# Mutating an antibody Fv against a Rickettsiales acylphosphatase

The target is an acylphosphatase from unclassified Rickettsiales, possibly one domain of the protein: MIRKRRNLKCTIFGKVQGVGFRAWVRKNAIKKNIYGWVMNNENGTVELEANGNDYELEGFLDDLKKGSFFSTVKKVEYKYIKFRKLDNFKIVTN

The starting antibody Fv has these heavy and light variable domains: VH: EVQLQQSGPDLVKPGASVKISCKTSGYTFTNYNMHWVKQSHGKSLEWIGGIWDDPSYTSYNQKFKDKATMTVDKSSSTGYMELRSLTSEDSAVYYCTRYPEDPYTSPLKSYWGQGTLVTVSS VL: DIQMTQTTSSLSASLGDRVTITCSASQGINDDLNWYQQKPDGTVKLLIYYDDLLASGVPSRFSGSGSGTDYSLTISNLEPEDIATYYCQQVYNYPGTFGGGTKLEIK

The two are predicted to dock like this:
Amino acid sequence: MIRKRRNLKCTIFGKVQGVGFRAWVRKNAIKKNIYGWVMNNENGTVELEANGNDYELEGFLDDLKKGSFFSTVKKVEYKYIKFRKLDNFKIVTN
Amino acid sequence: EVQLQQSGPDLVKPGASVKISCKTSGYTFTNYNMHWVKQSHGKSLEWIGGIWDDPSYTSYNQKFKDKATMTVDKSSSTGYMELRSLTSEDSAVYYCTRYPEDPYTSPLKSYWGQGTLVTVSS
Amino acid sequence: DIQMTQTTSSLSASLGDRVTITCSASQGINDDLNWYQQKPDGTVKLLIYYDDLLASGVPSRFSGSGSGTDYSLTISNLEPEDIATYYCQQVYNYPGTFGGGTKLEIK
Repeated sequence: MIRKRRNLKCTIFGKVQGVGFRAWVRKNAIKKNIYGWVMNNENGTVELEANGNDYELEGFLDDLKKGSFFSTVKKVEYKYIKFRKLDNFKIVTN
Repeated sequence: EVQLQQSGPDLVKPGASVKISCKTSGYTFTNYNMHWVKQSHGKSLEWIGGIWDDPSYTSYNQKFKDKATMTVDKSSSTGYMELRSLTSEDSAVYYCTRYPEDPYTSPLKSYWGQGTLVTVSS
Repeated sequence: DIQMTQTTSSLSASLGDRVTITCSASQGINDDLNWYQQKPDGTVKLLIYYDDLLASGVPSRFSGSGSGTDYSLTISNLEPEDIATYYCQQVYNYPGTFGGGTKLEIK
């Protein structure tokens, strides 16, 4: 059975910058075979796009809601978006 | 340069309280959380909790929830930890620390205060 | 709470040796593990975060590895300044618990 891959777009609210959060996100994404990117927004949020199968993305979304030890995630806004191929998961800087 | 300068040492009586300060400089205080760690004599390190400039973003180790209160003063870039109802088991060195930033944006170092010795004596 | 175990409390090695310090967790911690060095004067610094990412200013002779419940810190080519006690900390779940420490001595 072939697992359909989908794209997830997330905005993460809370105390999520300056605490190694993007490195933690990238490490978890790679472990779950997720492709895409993560970046800090100027308004203090973290934004990402992730490509994976439904199982991988569900687990990844659960990770994001939990957050890293040194961060505090208040809210994760997310939506499934149209599929597009993404590169190996990377941290994007301005 | 980033510095975390702690108060103390403190010699206190059983049943009293002590308030340890951790004055920071060299970074924007409100952009980072502050963690507190206990090291008892002859024992390992214990995580007490972490606090941001907004106290609604505070996490405590359940073991210390009734023992420690963390606060911050943004205007002086200083964090505080108060220990209540002191006993000999509270005698330890206490550290404040700031977790390093993401390695992809700047070279980061571990930033720990020098430690505060608290001695509880009868 | 997740228990972290460093079974070796003290370790002696010669200058230039390759030294491995181990740390095991009572459950999987998803590589959310930090390593710290505490010098004899009490000074603490982060060496490794998230299992294998080297902190800024830490020599490349330090490395971390592991997965699941079993993790290790390796010092290649041991130097005199590496005399210290090394602690692991899981940063997977609250409370972030530390191992008991491994004191490294030079013969």

Numbering runs sequentially along each chain. Antibody residues are labelled heavy or light, and all others belong to the target.

The site includes a loop around Gly18, Val19 and Gly20, a helix carrying Arg22, Trp24, Lys27, Asn28 and Lys31, and a loop presenting Phe69 and Phe70. Lys15, Thr72 and Ile91 contribute from strands. At the start, the heavy chain covers the glycine-rich loop and the strands, the light chain lies against the helix, and both meet the phenylalanines.

All structures and binding changes here are computational predictions, not measurements. Each mutant is made from, and compared with, the best design so far, called the working design.

## 1. Heavy P107G

Replacing heavy Pro107 in CDR-H3 with glycine improves the modelled interface. Neither residue holds a steady contact with the target, so contacts do not explain the gain. Proline restricts the backbone, and glycine may let the loop settle more comfortably. The mutation enters the working design.

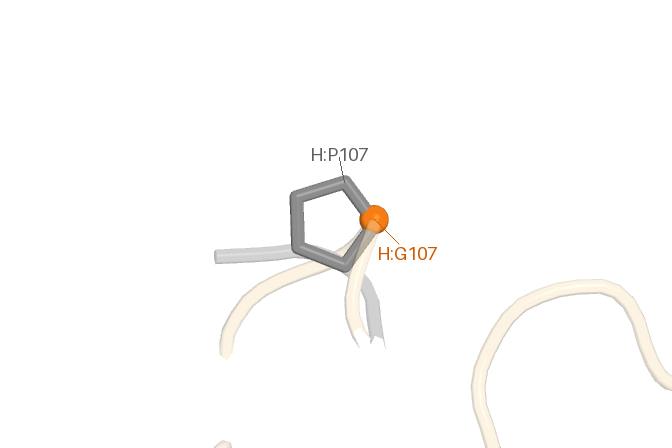
Heavy P107G has no target residue close enough to draw; in the close-ups, old side chains are gray, new ones orange and target residues blue. The close-ups each come from a single predicted structure, whose polar contacts are dashed; the text follows the consensus of the predictions, so the two can differ.

## 2. Heavy N33A

With alanine in place of heavy Asn33 in CDR-H1, the modelled interface deteriorates. The asparagine hydrogen-bonds to the backbone of Phe70, whereas alanine has no polar side chain and makes no lasting contact. Light Tyr49 picks up contacts with Val19 and Phe70, but these apparently do not make up for removing the amide. Asparagine stays.

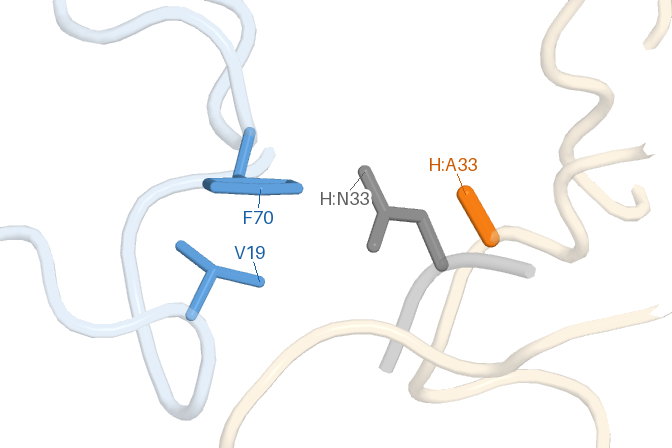
Heavy N33A is shown with target Val19 and Phe70.

## 3. Light Y50W

Enlarging light Tyr50 in CDR-L2 to tryptophan makes the modelled interface worse. Tyrosine rests against Trp24 and Lys27 on the helix; tryptophan keeps both and also reaches Ala23. Elsewhere, heavy Trp52 and light Tyr49 gain packing, while heavy Tyr57 leaves Lys15. The contacts give no clear cause, though the larger ring may fit awkwardly. The mutation is dropped.

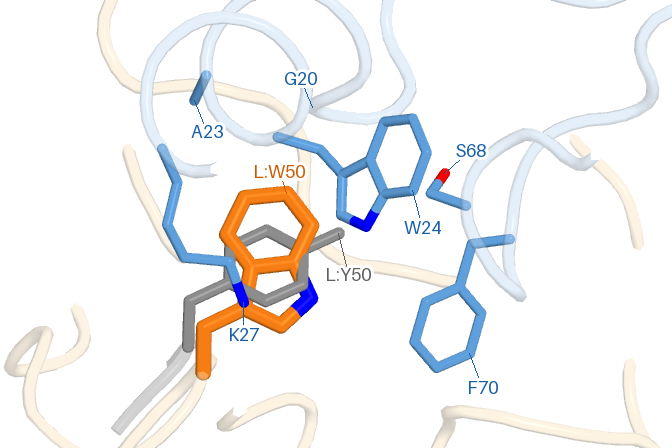
Light Y50W is shown with target residues including Ala23, Trp24 and Lys27.

## 4. Light D32Y

The modelled interface deteriorates when light Asp32 in CDR-L1 becomes tyrosine. Aspartate only grazes Trp24 in this model, while tyrosine packs against Trp24 and Lys27 and hydrogen-bonds to the backbone of Trp24 and Asn28. However, light Asn30 loses its hydrogen bond to Asn28, and light Tyr92 loses its backbone bond to Lys66. The ring may win its own contacts at its neighbors' expense, and it is not kept.

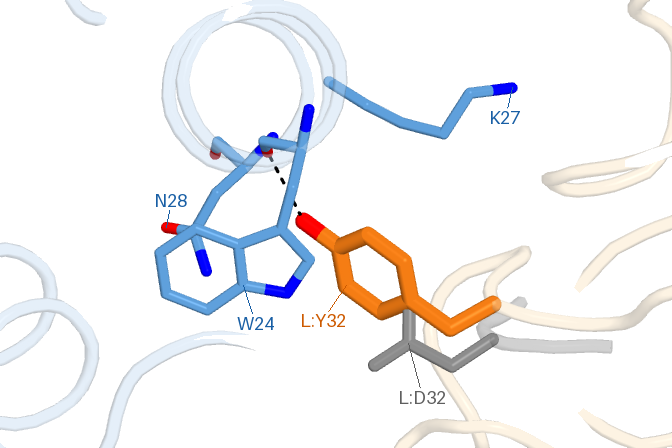
Light D32Y is shown with target Trp24, Lys27 and Asn28.

## 5. Light Y50E

Glutamate at light position 50 in CDR-L2 causes a large deterioration in the modelled interface. The tyrosine's packing against Trp24 and Lys27 gives way to a complex that cannot be placed with confidence, so no new contacts can be described. An acid might seem a natural partner for Lys27, but this spot probably needs a surface that can lie against an indole ring and the hydrocarbon part of a lysine. Tyrosine remains.

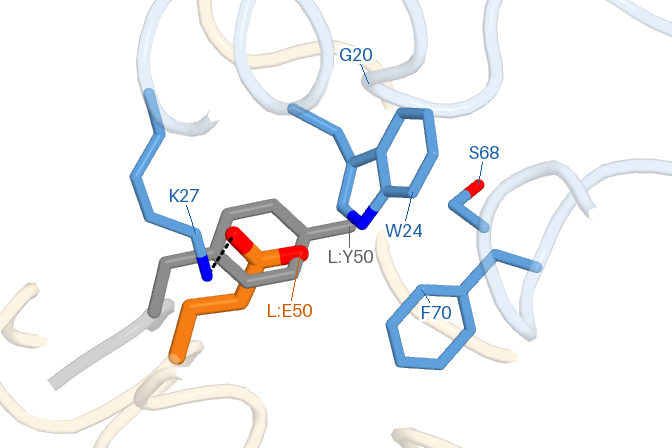
Light Y50E is shown with target residues including Gly20, Trp24 and Lys27.

## 6. Heavy P103F

Changing heavy Pro103 in CDR-H3 to phenylalanine yields a better modelled interface. Proline packs against Ala23, whereas phenylalanine merely brushes Thr93. Heavy Glu101 now packs against Gly20 and hydrogen-bonds to its backbone, and light Leu53 meets Lys27. Contacts from heavy Tyr32 to Gly18, heavy Trp52 to Thr72 and heavy Tyr104 to Ile91 disappear. The benefit seems to come from a repositioned loop more than from the ring itself. The working design now carries heavy P103F + P107G.

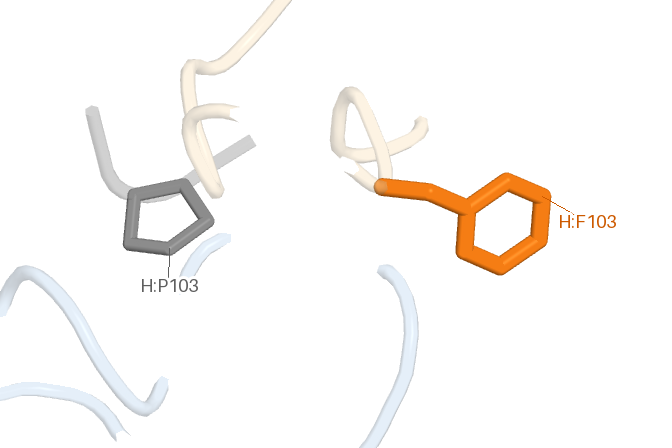
Heavy P103F is shown with the old binder laid onto the new pose, and no target residue is close enough to draw.

## 7. Light Y50V

Shrinking light Tyr50 in CDR-L2 to valine worsens the modelled interface. Valine keeps the backbone hydrogen bond to Lys27 and packs against that residue, but no longer covers Trp24, probably because it is too short. Heavy Glu101 also loses its hold on Gly20 and its salt bridge to Arg22, although heavy Asp102 takes over the latter. The working design is unchanged.

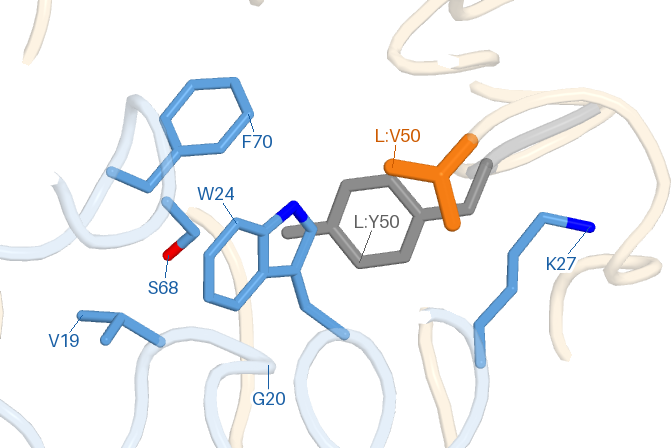
Light Y50V is shown with target residues including Trp24, Lys27 and Phe70.

## 8. Heavy L108F

Phenylalanine in place of heavy Leu108 in CDR-H3 makes the modelled interface far worse. Leucine lightly touches Val19 and Gly20, while the ring packs against Ala23. Heavy Tyr99 gains packing with Val19 and Gly20, and heavy Glu101 loses it with Gly18. A rigid, bulkier side chain may disturb how CDR-H3 meets the glycine-rich loop, though the contacts hardly account for so large a loss. Leucine is retained.

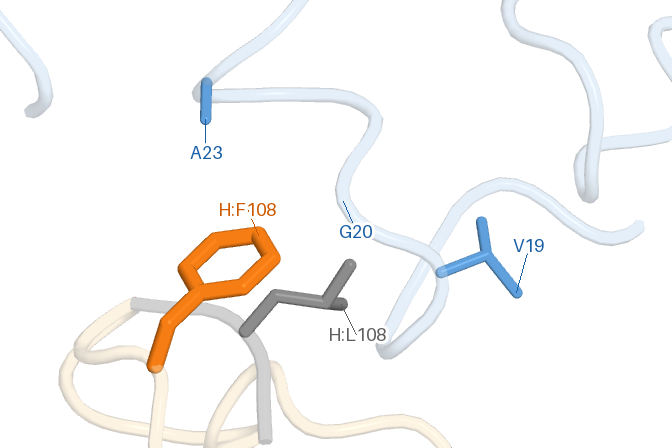
Heavy L108F is shown with target Val19, Gly20 and Ala23.

## 9. Heavy Y57G

Reducing heavy Tyr57 in CDR-H2 to glycine leaves the modelled interface about the same. Tyrosine lies across Lys15, Thr72 and Lys74, and glycine retains only a faint touch on Thr72. That packing therefore seems to contribute little overall, perhaps because flexible surface lysines are easily solvated instead. With nothing gained, the working design keeps tyrosine.

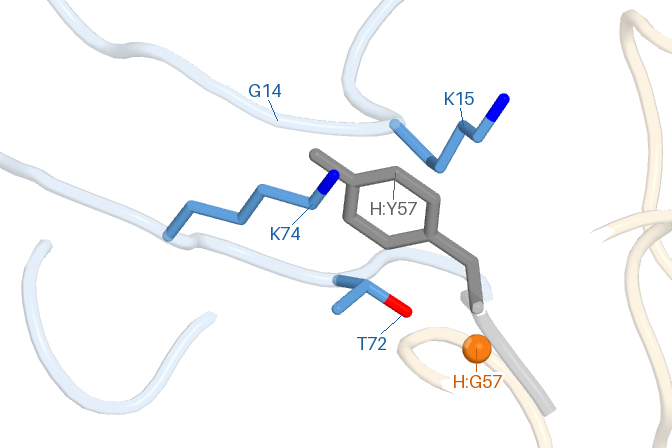
Heavy Y57G is shown with target Gly14, Lys15, Thr72 and Lys74.

## 10. Heavy S106Y

The modelled interface improves when heavy Ser106 in CDR-H3 becomes tyrosine. Serine scarcely reaches Arg22, but tyrosine packs against Ile91 and Thr93 near the target's C-terminus. Further packing appears between heavy His35 and Phe69, heavy Leu108 and Phe70, and light Tyr92 and Lys66. The ring plausibly covers nonpolar surface that serine cannot reach, without displacing other contacts. The working design becomes heavy P103F + S106Y + P107G.

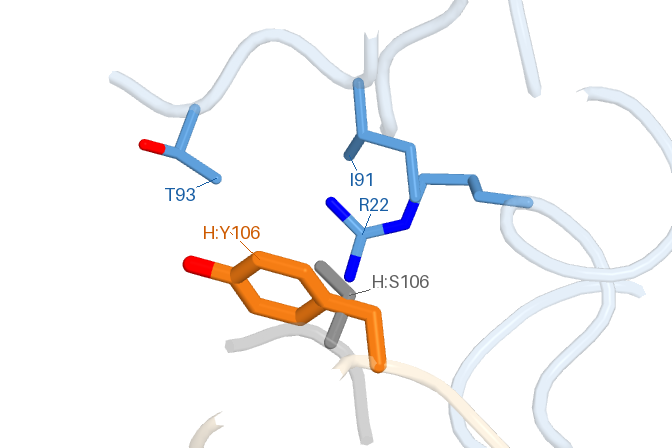
Heavy S106Y is shown with target Arg22, Ile91 and Thr93.

## 11. Light Y50L

Leucine at light position 50 in CDR-L2 makes little difference to the modelled interface. Tyrosine here packs against Trp24, Lys27 and Phe70, with a backbone hydrogen bond to Lys27. Leucine gives up that bond and Phe70, but covers Ala23, Trp24 and Lys27. Together with the tryptophan, glutamate and valine mutants, this suggests that moderate hydrophobic bulk matters more than aromaticity. Tyrosine stays in place.

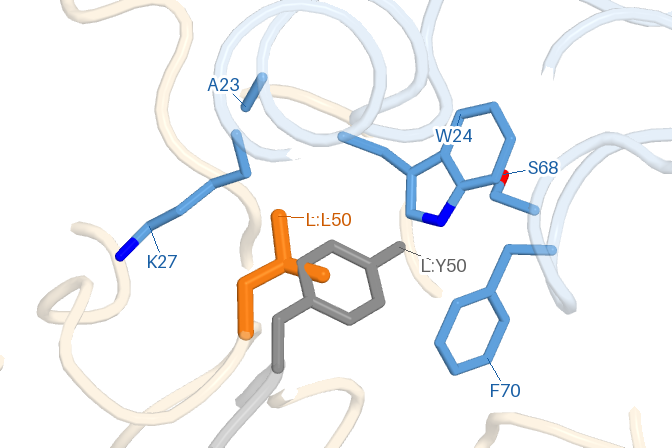
Light Y50L is shown with target residues including Ala23, Trp24, Lys27 and Phe70.

## 12. Heavy H35R

Swapping heavy His35 in CDR-H1 for arginine sharply degrades the modelled interface. Histidine packs against Phe69; arginine packs against Phe70 and hydrogen-bonds to the backbone of both. Meanwhile, light Val91 loses Phe70, light Tyr92 stops packing against Lys66, and light Tyr94 loses its hydrogen bond to Phe69. A long, charged side chain probably crowds the pocket where the two chains hold the phenylalanines. The mutation is discarded.

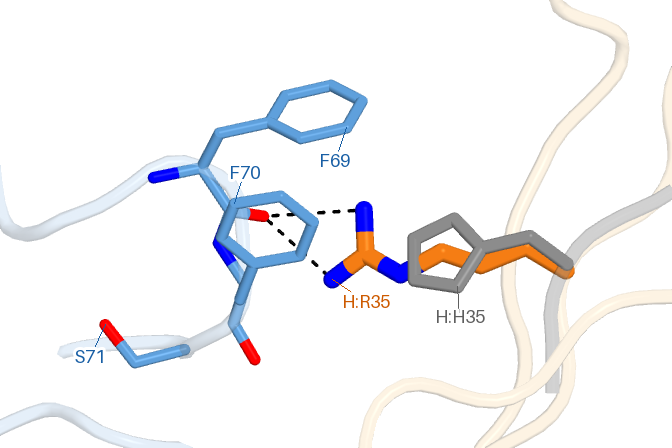
Heavy H35R is shown with target Phe69, Phe70 and Ser71.

## 13. Heavy P100I

Isoleucine in place of heavy Pro100 in CDR-H3 gives an improved modelled interface. Proline just touches Gly18, and isoleucine just touches Gly18 and Val19. So small a contact change explains little. Removing the proline ring may instead ease the backbone next to heavy Glu101, which faces the same target loop. The working design is now heavy P100I + P103F + S106Y + P107G.

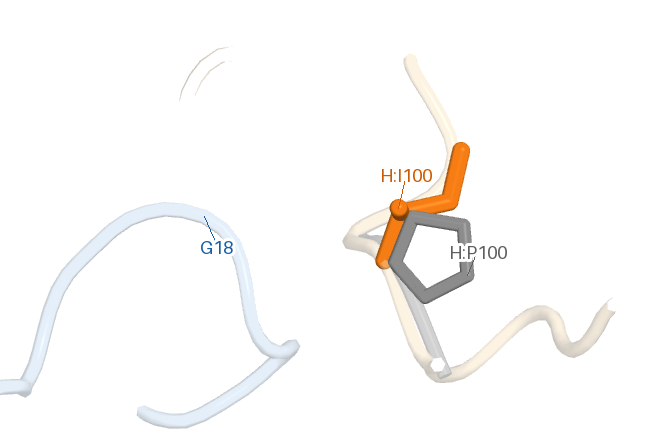
Heavy P100I is shown with target Gly18.

## 14. Heavy Y99H

The modelled interface holds roughly steady when heavy Tyr99 in CDR-H3 becomes histidine. Both rings pack against Phe70. Around them, heavy His35 gains Phe70 and heavy Glu101 bonds to the Gly20 backbone, while heavy Leu108 trades Phe70 for Val19 and heavy Tyr106 loses Ile91. The smaller ring appears adequate, with gains and losses balancing. The mutation is not carried forward.

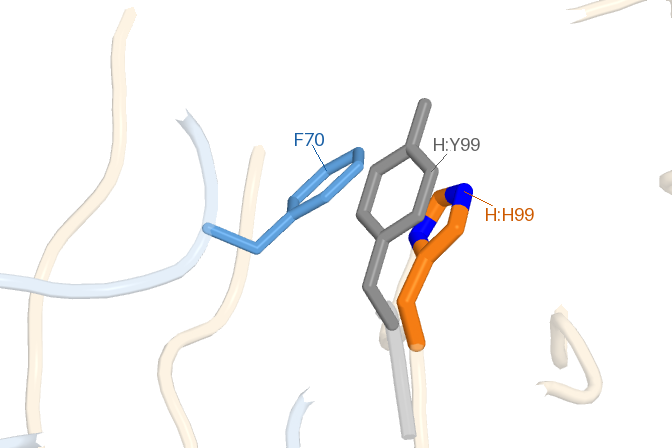
Heavy Y99H is shown with target Phe70.

## 15. Light G96R

Introducing arginine at light Gly96 in CDR-L3 leads to a much poorer modelled interface. Glycine is only just in touch with Phe69, and arginine packs against it. Although the heavy chain gains some contacts, light Val91 loses Phe70, and the hydrogen bonds from light Asn30 to Asn28 and light Asp32 to Trp24 vanish. As at heavy position 35, bulk and charge beside the phenylalanines seem to unseat the light chain. Glycine is kept.

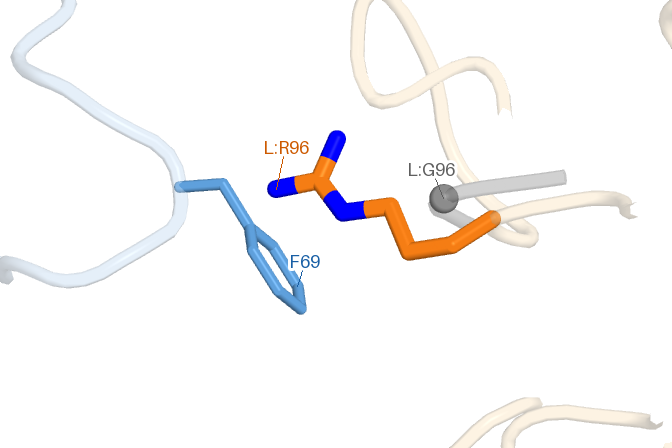
Light G96R is shown with target Phe69.

## 16. Heavy N33D

Converting heavy Asn33 in CDR-H1 to aspartate causes the modelled interface to deteriorate. In the current working design, asparagine only skims Val19; aspartate skims Phe70 instead, and heavy Tyr57 loses Gly14. These marginal contacts offer little explanation. Since alanine also fares worse, the position may favor a neutral polar side chain, even without the earlier hydrogen bond to Phe70. Asparagine remains.

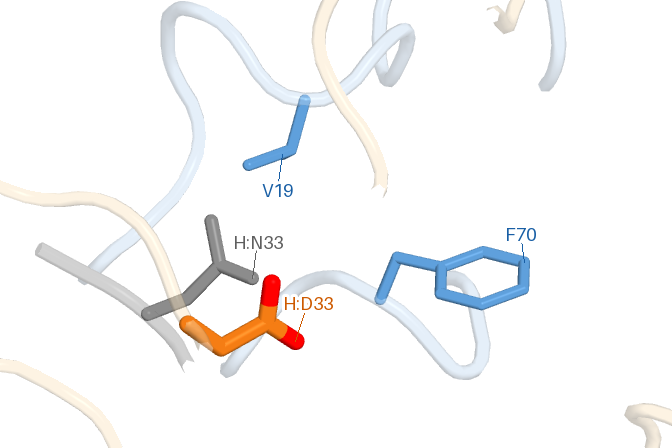
Heavy N33D is shown with target Val19 and Phe70.

## 17. Light Y94T

Threonine at light Tyr94 in CDR-L3 leaves the modelled interface essentially level. Tyrosine packs against Phe69 and hydrogen-bonds to its backbone, whereas threonine hardly reaches it. Other residues around Phe69, such as heavy Trp47 and light Val91, may provide enough support. The working design keeps tyrosine.

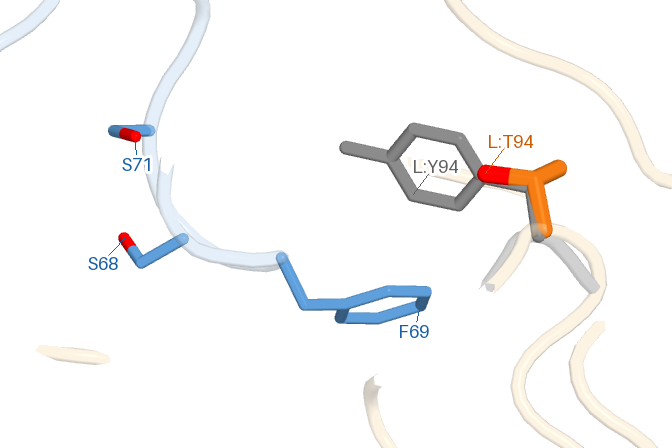
Light Y94T is shown with target Ser68, Phe69 and Ser71.

## The resulting design

The best design overall is heavy P100I + P103F + S106Y + P107G, with every change in CDR-H3. Its interface is confidently predicted and is modelled as far better than the starting one.

Its sequence is: VH: EVQLQQSGPDLVKPGASVKISCKTSGYTFTNYNMHWVKQSHGKSLEWIGGIWDDPSYTSYNQKFKDKATMTVDKSSSTGYMELRSLTSEDSAVYYCTRYIEDFYTYGLKSYWGQGTLVTVSS VL: DIQMTQTTSSLSASLGDRVTITCSASQGINDDLNWYQQKPDGTVKLLIYYDDLLASGVPSRFSGSGSGTDYSLTISNLEPEDIATYYCQQVYNYPGTFGGGTKLEIK

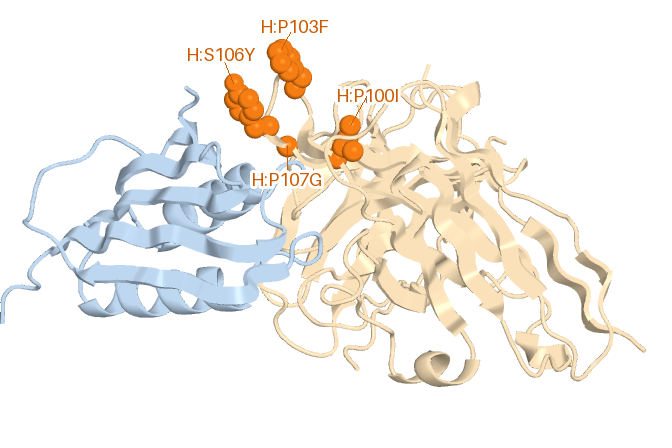
The whole final complex shows the target in pale blue and the antibody in pale orange, with the side chains that differ from the start as orange spheres.

## What this target wants from a binder

The predictions favor a largely nonpolar, uncrowded pocket for Phe69 and Phe70, lined by heavy Trp47, Tyr99 and Leu108 and light Val91. Histidine can serve at heavy position 99, and nearby heavy Asn33 is preferred to alanine or aspartate.

On the helix, they favor tyrosine or leucine at light position 50 against Trp24, over tryptophan, valine and especially glutamate. The final model surrounds this patch with polar contacts: light Asn30 to Asn28, light Asp32 to Trp24, and salt bridges from light Asp31 to Lys31 and light Asp52 to Lys27. Heavy Asp53 likewise pairs with Lys15, though none of these salt bridges is tested directly.

In CDR-H3, the predictions favor replacing the prolines at heavy positions 100, 103 and 107, probably for the sake of loop shape. The resulting loop lays heavy Glu101 along Gly18 to Gly20, paired with Arg22, and sets a tyrosine at heavy position 106 against Ile91 and Thr93. The rings of heavy Tyr57 and light Tyr94 each appear dispensable.

Above all, the predictions argue against added bulk where the fit already seems close: arginine at heavy 35 or light 96, phenylalanine at heavy 108, and tyrosine at light 32. Each makes new contacts of its own, yet leaves the modelled interface worse.